Scientist: A lone tryptophan sits midway along the site, on a helix lined with arginines and small nonpolar residues. The target is a KfrA N-terminal DNA-binding domain-containing protein from Pseudomonadota, possibly just one domain of it.

Its sequence is: MTSKTDVLIPEGLHNYAKSRSSNFVTKLREEMMVIEGEIEHNEGLYPFNSGRLTKAELCRRAGVDDKTLQNPTHKSSTNKMVDDWLERVKRHVAQGRTVVRRAVTERAEHWKQEHDRIGNAYALSELEHNERMVELEKLKGENAKLKQEIDELREMLGHAEGKNIISIRPKGN

The starting minibinder, two helices joined by a loop, is: MSYREEYERLKREFEEYFREYERLQREVEDDDPFVFELLMKFRYYEREFRRLAREMERLLERRRRQ

This is the structural model for those sequences.
Amino acid sequence: MTSKTDVLIPEGLHNYAKSRSSNFVTKLREEMMVIEGEIEHNEGLYPFNSGRLTKAELCRRAGVDDKTLQNPTHKSSTNKMVDDWLERVKRHVAQGRTVVRRAVTERAEHWKQEHDRIGNAYALSELEHNERMVELEKLKGENAKLKQEIDELREMLGHAEGKNIISIRPKGN
Amino acid sequence: MSYREEYERLKREFEEYFREYERLQREVEDDDPFVFELLMKFRYYEREFRRLAREMERLLERRRRQ
């Protein structure tokens, strides 16, 4: 007995079933595009569900029931499309992980070199600063010594002028 | 905090993060199914390296002006 693949369904009911099935696929495809964009913006990584992208995750995000993929209408068509998409995206994410890890290693080498460069610049700056501080203390000491010498000379001049002042008042009476 | 103490603190923080980064690099497999969290840690360390390098550079610039 051959299967009746052309079961007599009223035209309106057939169009309704086709529309519902088309909406299901449309929602999945739209969400696939959103997810691909998110991966692109996150350097090849899926940024949700702890990095796990599954059929259940796709369906949850698309607002559809993942059990619908097992219906006879979808099992060999839409479900295969989803499987193929997941395999492709999972390969892309795996390749992205390797590329990002390699790039991060290269950037870490850069930051290590920058750290060494800045450390060397700091060491040189420290030497220069210490040299300036030593010279400053030397100059402060010389200044204090010169100031003391000036004060001593001023006392000598005052003492000498006191001895040399000619009195203008006669003694004696 | 003295200028030298501030520099030594920044240097210690950088070296600590870099050691942890190297340890993480040795432990991560390329096809790890939980790569998202591991790459978030790599991105965190990169942000910290950049932040620390900028802070150290600003410290040097402040000293040149004095």

Colleague: That tryptophan is the target's W111. Every structure and binding effect here comes from computation, not measurement. Each candidate is compared with the reference, the best design so far.

Scientist: Take F14L/R63F. The binder's F14, in helix 1, rests on the target's W111 and H115. R63, in helix 2, forms a salt bridge with E126 and lies against H129.

Colleague: The pair is predicted to be severely damaging, and no reliable binding mode emerges. Leucine gives up a flat ring and phenylalanine cannot pair with glutamate, so either could be responsible.

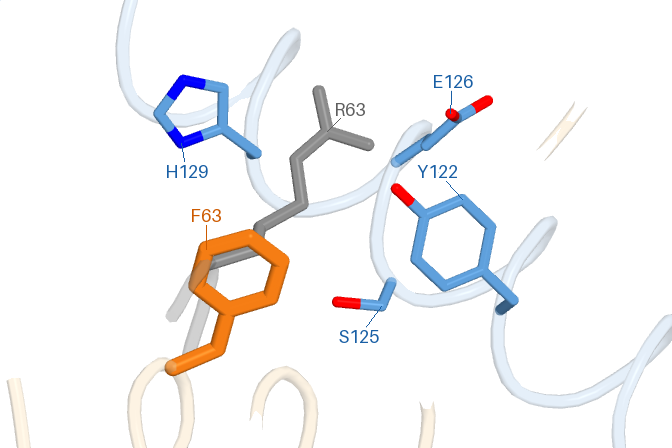
R63F near the target's Y122, S125, E126 and H129, with the old side chain gray, the new one orange and target residues blue. These views use one predicted model apiece and draw its polar contacts as dashes; the text follows the consensus of the predictions, so the two can differ.

Scientist: What about R4Q/D31N? R4, in helix 1, grazes the target's Y122, and D31, in the loop, grazes R97.

Colleague: The prediction is strongly damaging, with the binder's placement uncertain. Such light contacts don't explain that, though both mutations remove a charge that might act at a distance.

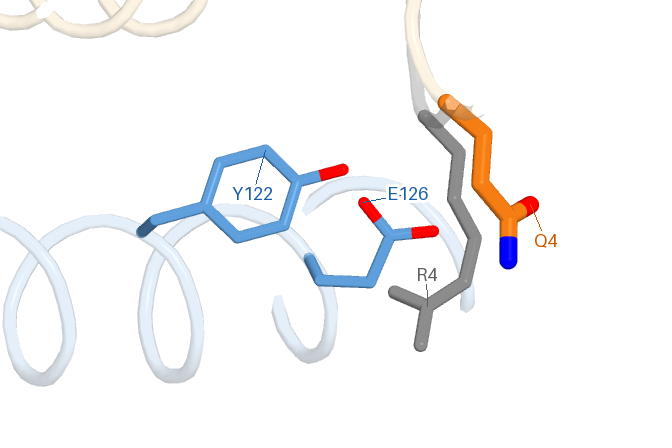
R4Q beside the target's Y122 and E126.

Scientist: D31H/E46Q changes that loop position along with E46, which reaches from helix 2 to pair with the target's R107.

Colleague: This candidate is predicted to be very damaging and has no dependable pose. Removing acids opposite an arginine-rich surface plausibly costs attraction, but their shares can't be separated.

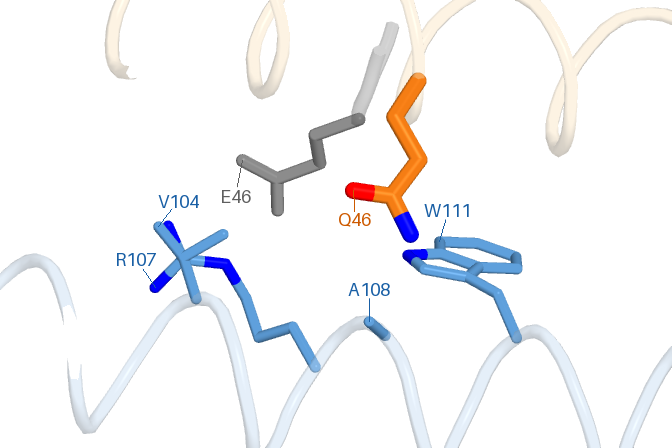
E46Q with the target's V104, R107, A108 and W111.

Scientist: And Y7K/L60R? Y7, in helix 1, covers the target's G119, while L60, in helix 2, sits on A121.

Colleague: It is predicted to be highly damaging, leaving the complex unresolved. Glycine and alanine offer shallow surfaces with no countercharge, which probably suit nonpolar partners better than lysine or arginine.

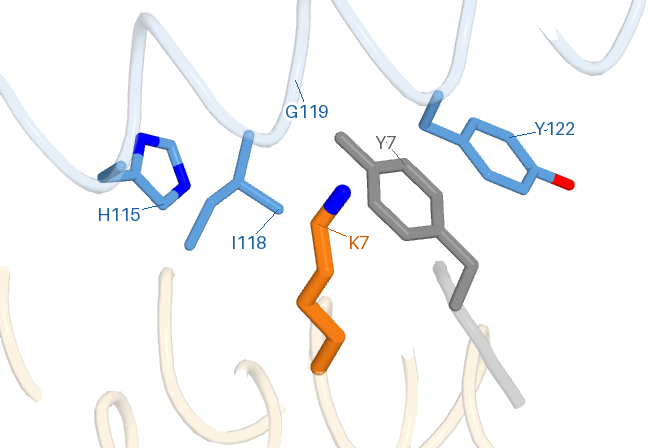
Y7K among the target's H115, I118, G119 and Y122.

Scientist: How does F14D/R26K fare? F14 lies on the target's W111 and H115, and R26, in helix 1, has no lasting contact.

Colleague: The combination is predicted to be damaging, with no trustworthy pose. A charge against aromatic rings seems the likelier cause, though R26K isn't excluded.

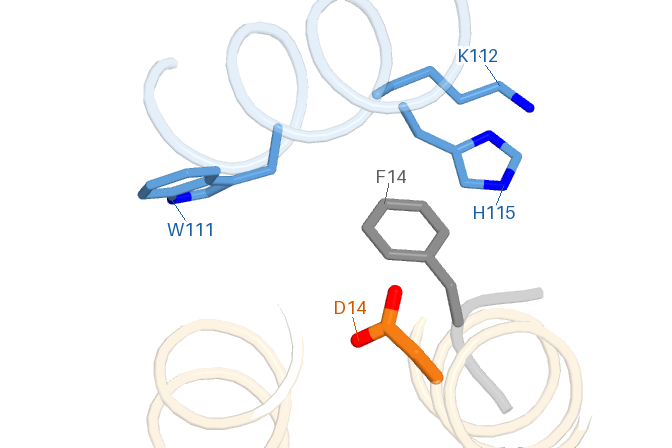
F14D near the target's W111, K112 and H115.

Scientist: Consider D31Y/E37L. D31 skims the target's R97, and E37, in helix 2, makes no regular contact.

Colleague: The predicted effect is heavily damaging, without a settled binding mode. The contacts reveal little. Each candidate replacing D31 has fared badly, suggesting that its charge or the loop's shape matters, but each carries a second mutation.

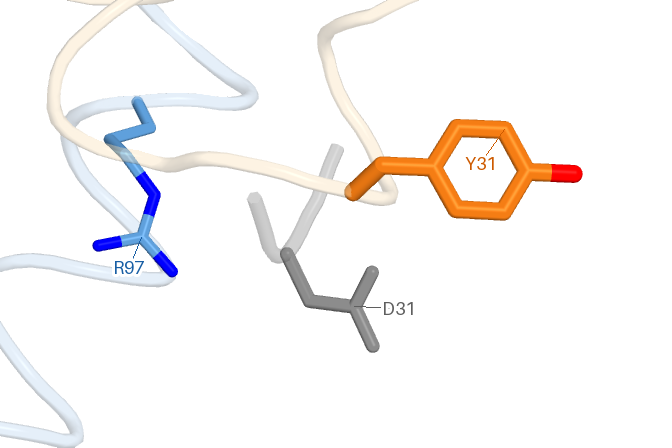
D31Y next to the target's R97.

Scientist: F18V/Y21Q alters two rings in helix 1. F18 leans on the target's A108 and K112, and Y21 on V104.

Colleague: Together they are predicted to be damaging, and the pose is unreliable. Smaller side chains presumably leave the nonpolar patch around V104 and A108 less well covered.

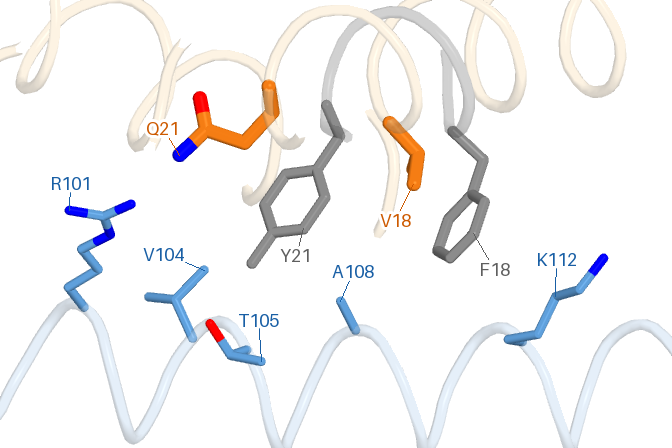
F18V and Y21Q facing the target's R101, V104, T105, A108 and K112.

Scientist: Then Y21K/E57V? Y21 touches the target's V104, and E57, in helix 2, has a salt bridge to R117.

Colleague: That is predicted to be severely damaging, with no convincing arrangement. Lysine would bring positive charge to a nonpolar patch flanked by arginines, and valine cannot make polar contacts with R117. Either may contribute.

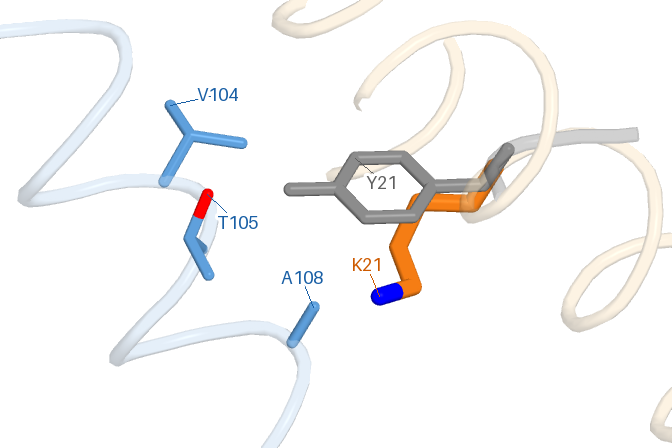
Y21K opposite the target's V104, T105 and A108.

Scientist: What of Y7K/F36Y? Y7 covers the target's G119, and F36, early in helix 2, nestles against a target loop at Y46, P47, S50 and G51.

Colleague: This one is predicted to be damaging, and its placement is doubtful. Both candidates with K7 lose ground, which casts suspicion on the lysine without clearing the added hydroxyl at 36.

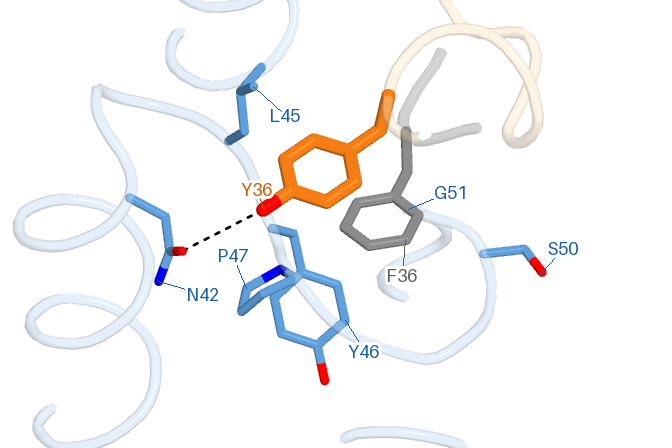
F36Y with the target's N42, L45, Y46, P47, S50 and G51.

Scientist: Y17N replaces a helix 1 tyrosine that has no persistent contact with the target.

Colleague: It is predicted to be tolerated, changing little, so the reference stays. N17 also stays clear of the target, probably explaining the indifference. Small shifts elsewhere bring the binder's Y7 onto I118 and its E57 near the like-charged E114.

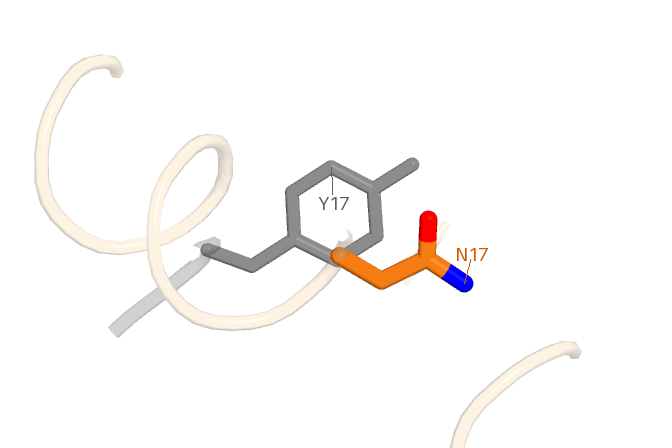
Y17N, with no target residue close enough to draw.

Scientist: How about Y7F/E57Q? Y7 rests on the target's G119, and E57 pairs with R117.

Colleague: The pair is predicted to be advantageous and becomes the reference. F7 lies against H115, Q57 only brushes R117 and I118, and the binder's R43 gains a hydrogen bond to N42. Phenylalanine may settle better without the hydroxyl, while glutamine stays polar and could avoid repulsion from E114. Neither earns the credit alone, but that salt bridge appears dispensable here.

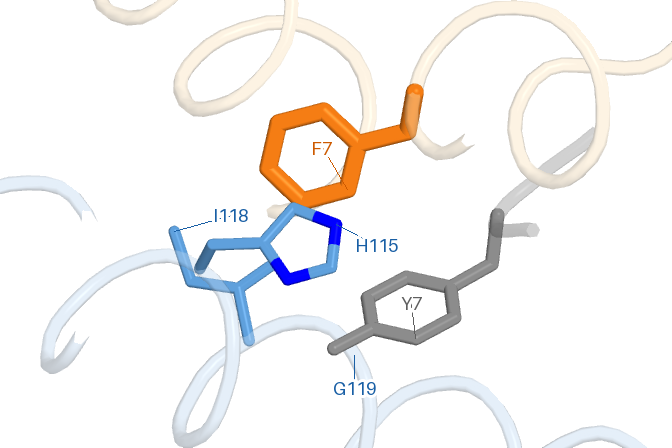
Y7F beside the target's H115, I118 and G119.

Scientist: On that background, consider R50F/R63Y in helix 2. R50 lies on the target's W111. R63 hydrogen-bonds to S125, pairs with E126 and touches H129.

Colleague: These are predicted to be tolerated, with no real change, and aren't kept. F50 has no stable contact and Y63 retains only H129, while the binder's F14 picks up W111, perhaps compensating. So losing R63's salt bridge need not be costly.

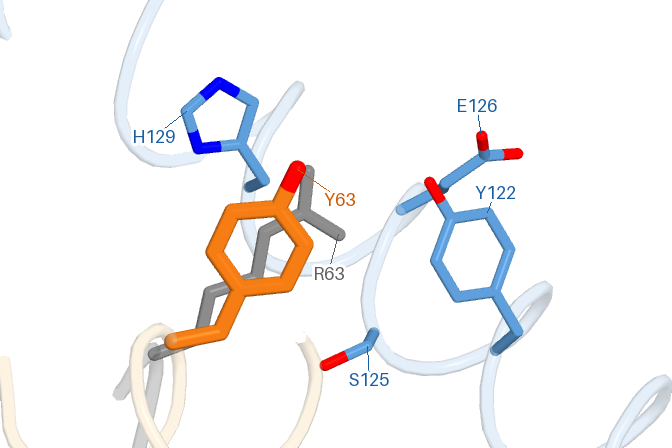
R63Y near the target's Y122, S125, E126 and H129.

Scientist: And F36L alone? In the reference, F36 sits against the target's P47, S50 and G51.

Colleague: The mutation is predicted to be damaging. L36 leaves that loop and touches R97 instead. A broad ring probably fits the proline and glycine surface better than a branched chain does.

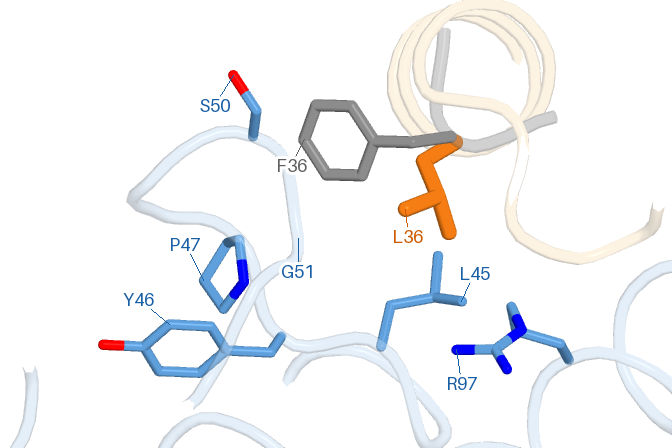
F36L with the target's L45, Y46, P47, S50, G51 and R97.

Scientist: What happens with E29R/L59K? E29, late in helix 1, skims the target's R101, and L59, in helix 2, presses on Y122.

Colleague: The outcome is predicted to be damaging. R29 still skims R101, now with like charge, and K59 hardly reaches Y122. Repulsion, lost nonpolar contact or both could account for it.

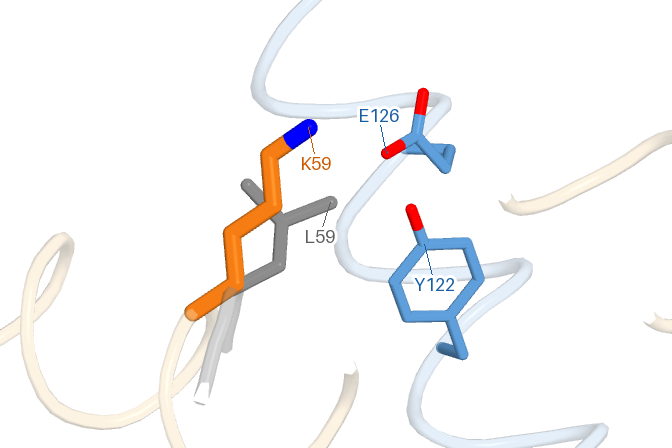
L59K beside the target's Y122 and E126.

Scientist: Take F14D by itself. In this reference, F14 contacts the target's A108.

Colleague: It is predicted to be strongly damaging, and no credible pose remains. This time the aspartate is isolated as the cause. Burying a short, charged side chain in a nonpolar interface is probably expensive, and it may also weaken the helix.

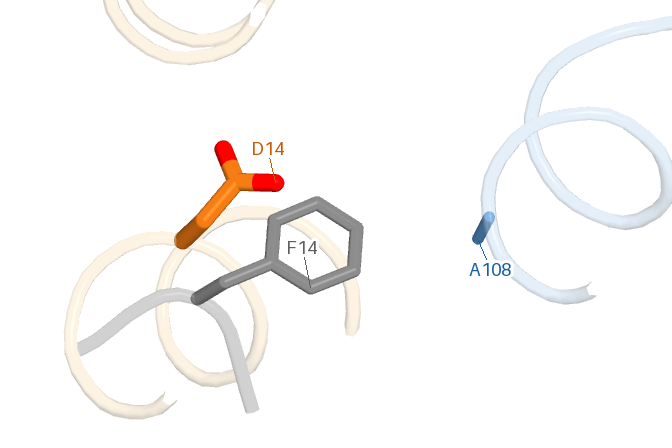
F14D opposite the target's A108.

Scientist: What about D30T/R50M? D30, ending helix 1, forms a salt bridge with the target's R101, and R50 rests on W111.

Colleague: The candidate is predicted to be damaging. T30 touches R97 without the bridge to R101, while M50 stays on W111. Since R50 was replaced earlier with little net effect, the lost acid is the likelier cause.

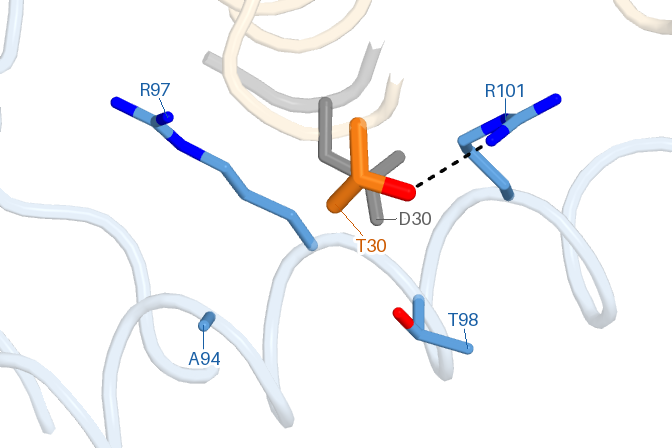
D30T among the target's A94, R97, T98 and R101.

Scientist: And P33Q/F49L? P33, in the loop, just reaches the target's R52. F49, in helix 2, lies against W111 and H115.

Colleague: This pair is predicted to be advantageous, and the reference takes both. The binder shifts: L49 keeps W111, Q33 has no consistent contact, F14 gains W111, and E15 hydrogen-bonds to H115. F36 loses S50 and G51, and V35 loses R101. A smaller residue at 49 or a freer loop may let helix 1 seat better.

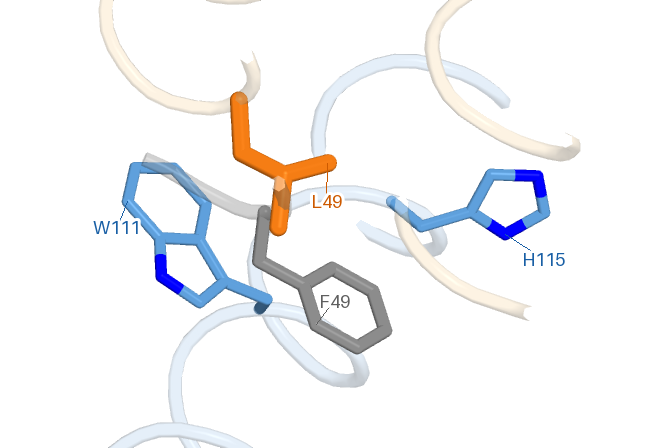
F49L next to the target's W111 and H115.

Scientist: How does F42M fare? F42, in helix 2, sits on the target's V104.

Colleague: It is predicted to be advantageous and is carried forward. M42 keeps V104, and the binder's D32 gains a salt bridge to R97. Flexible methionine may mould around the valine better than a rigid ring, letting the loop settle.

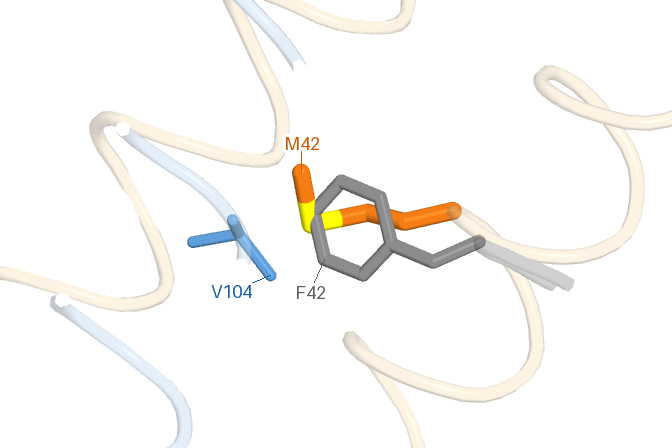
F42M against the target's V104.

Scientist: Which design comes out best overall?

Colleague: That one, carrying Y7F/P33Q/F42M/F49L/E57Q. It is predicted to bind far better than the start, with a confidently modelled interface.

Its sequence is: MSYREEFERLKREFEEYFREYERLQREVEDDDQFVFELLMKMRYYERELRRLAREMQRLLERRRRQ

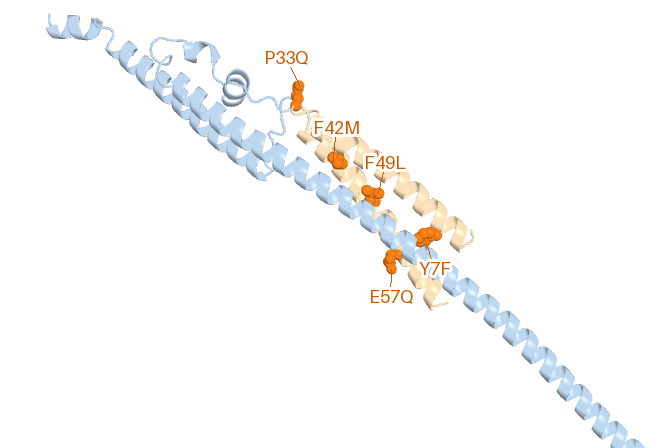
The final complex, with the target pale blue, the binder pale orange and side chains that differ from the start as orange spheres.

Scientist: So what does this target want from a binder?

Colleague: The predictions favor a nonpolar stripe along its helix. In the final model, the binder's F7 covers I118 and Y122, F14 and F18 meet W111, Y21 lies on A108, and L60 rests on A121. Opposite V104, methionine is preferred to phenylalanine at 42, and leucine suffices at 49 against W111. At 36, phenylalanine is preferred to leucine for the loop around P47.

They also favor acids facing the target's arginines, with the binder's D32 pairing with R97 and R101, and E46 with R107. D30 and D31 look worth keeping, though that evidence comes from paired mutations. Position 17 is forgiving, 50 and 63 accept substitution together, and neutral glutamine serves at 57.

What they disfavor most clearly is aspartate at 14. Positive charges at 7, 21, 59 or 60, or facing R101 from 29, also look best avoided, though none is tested alone.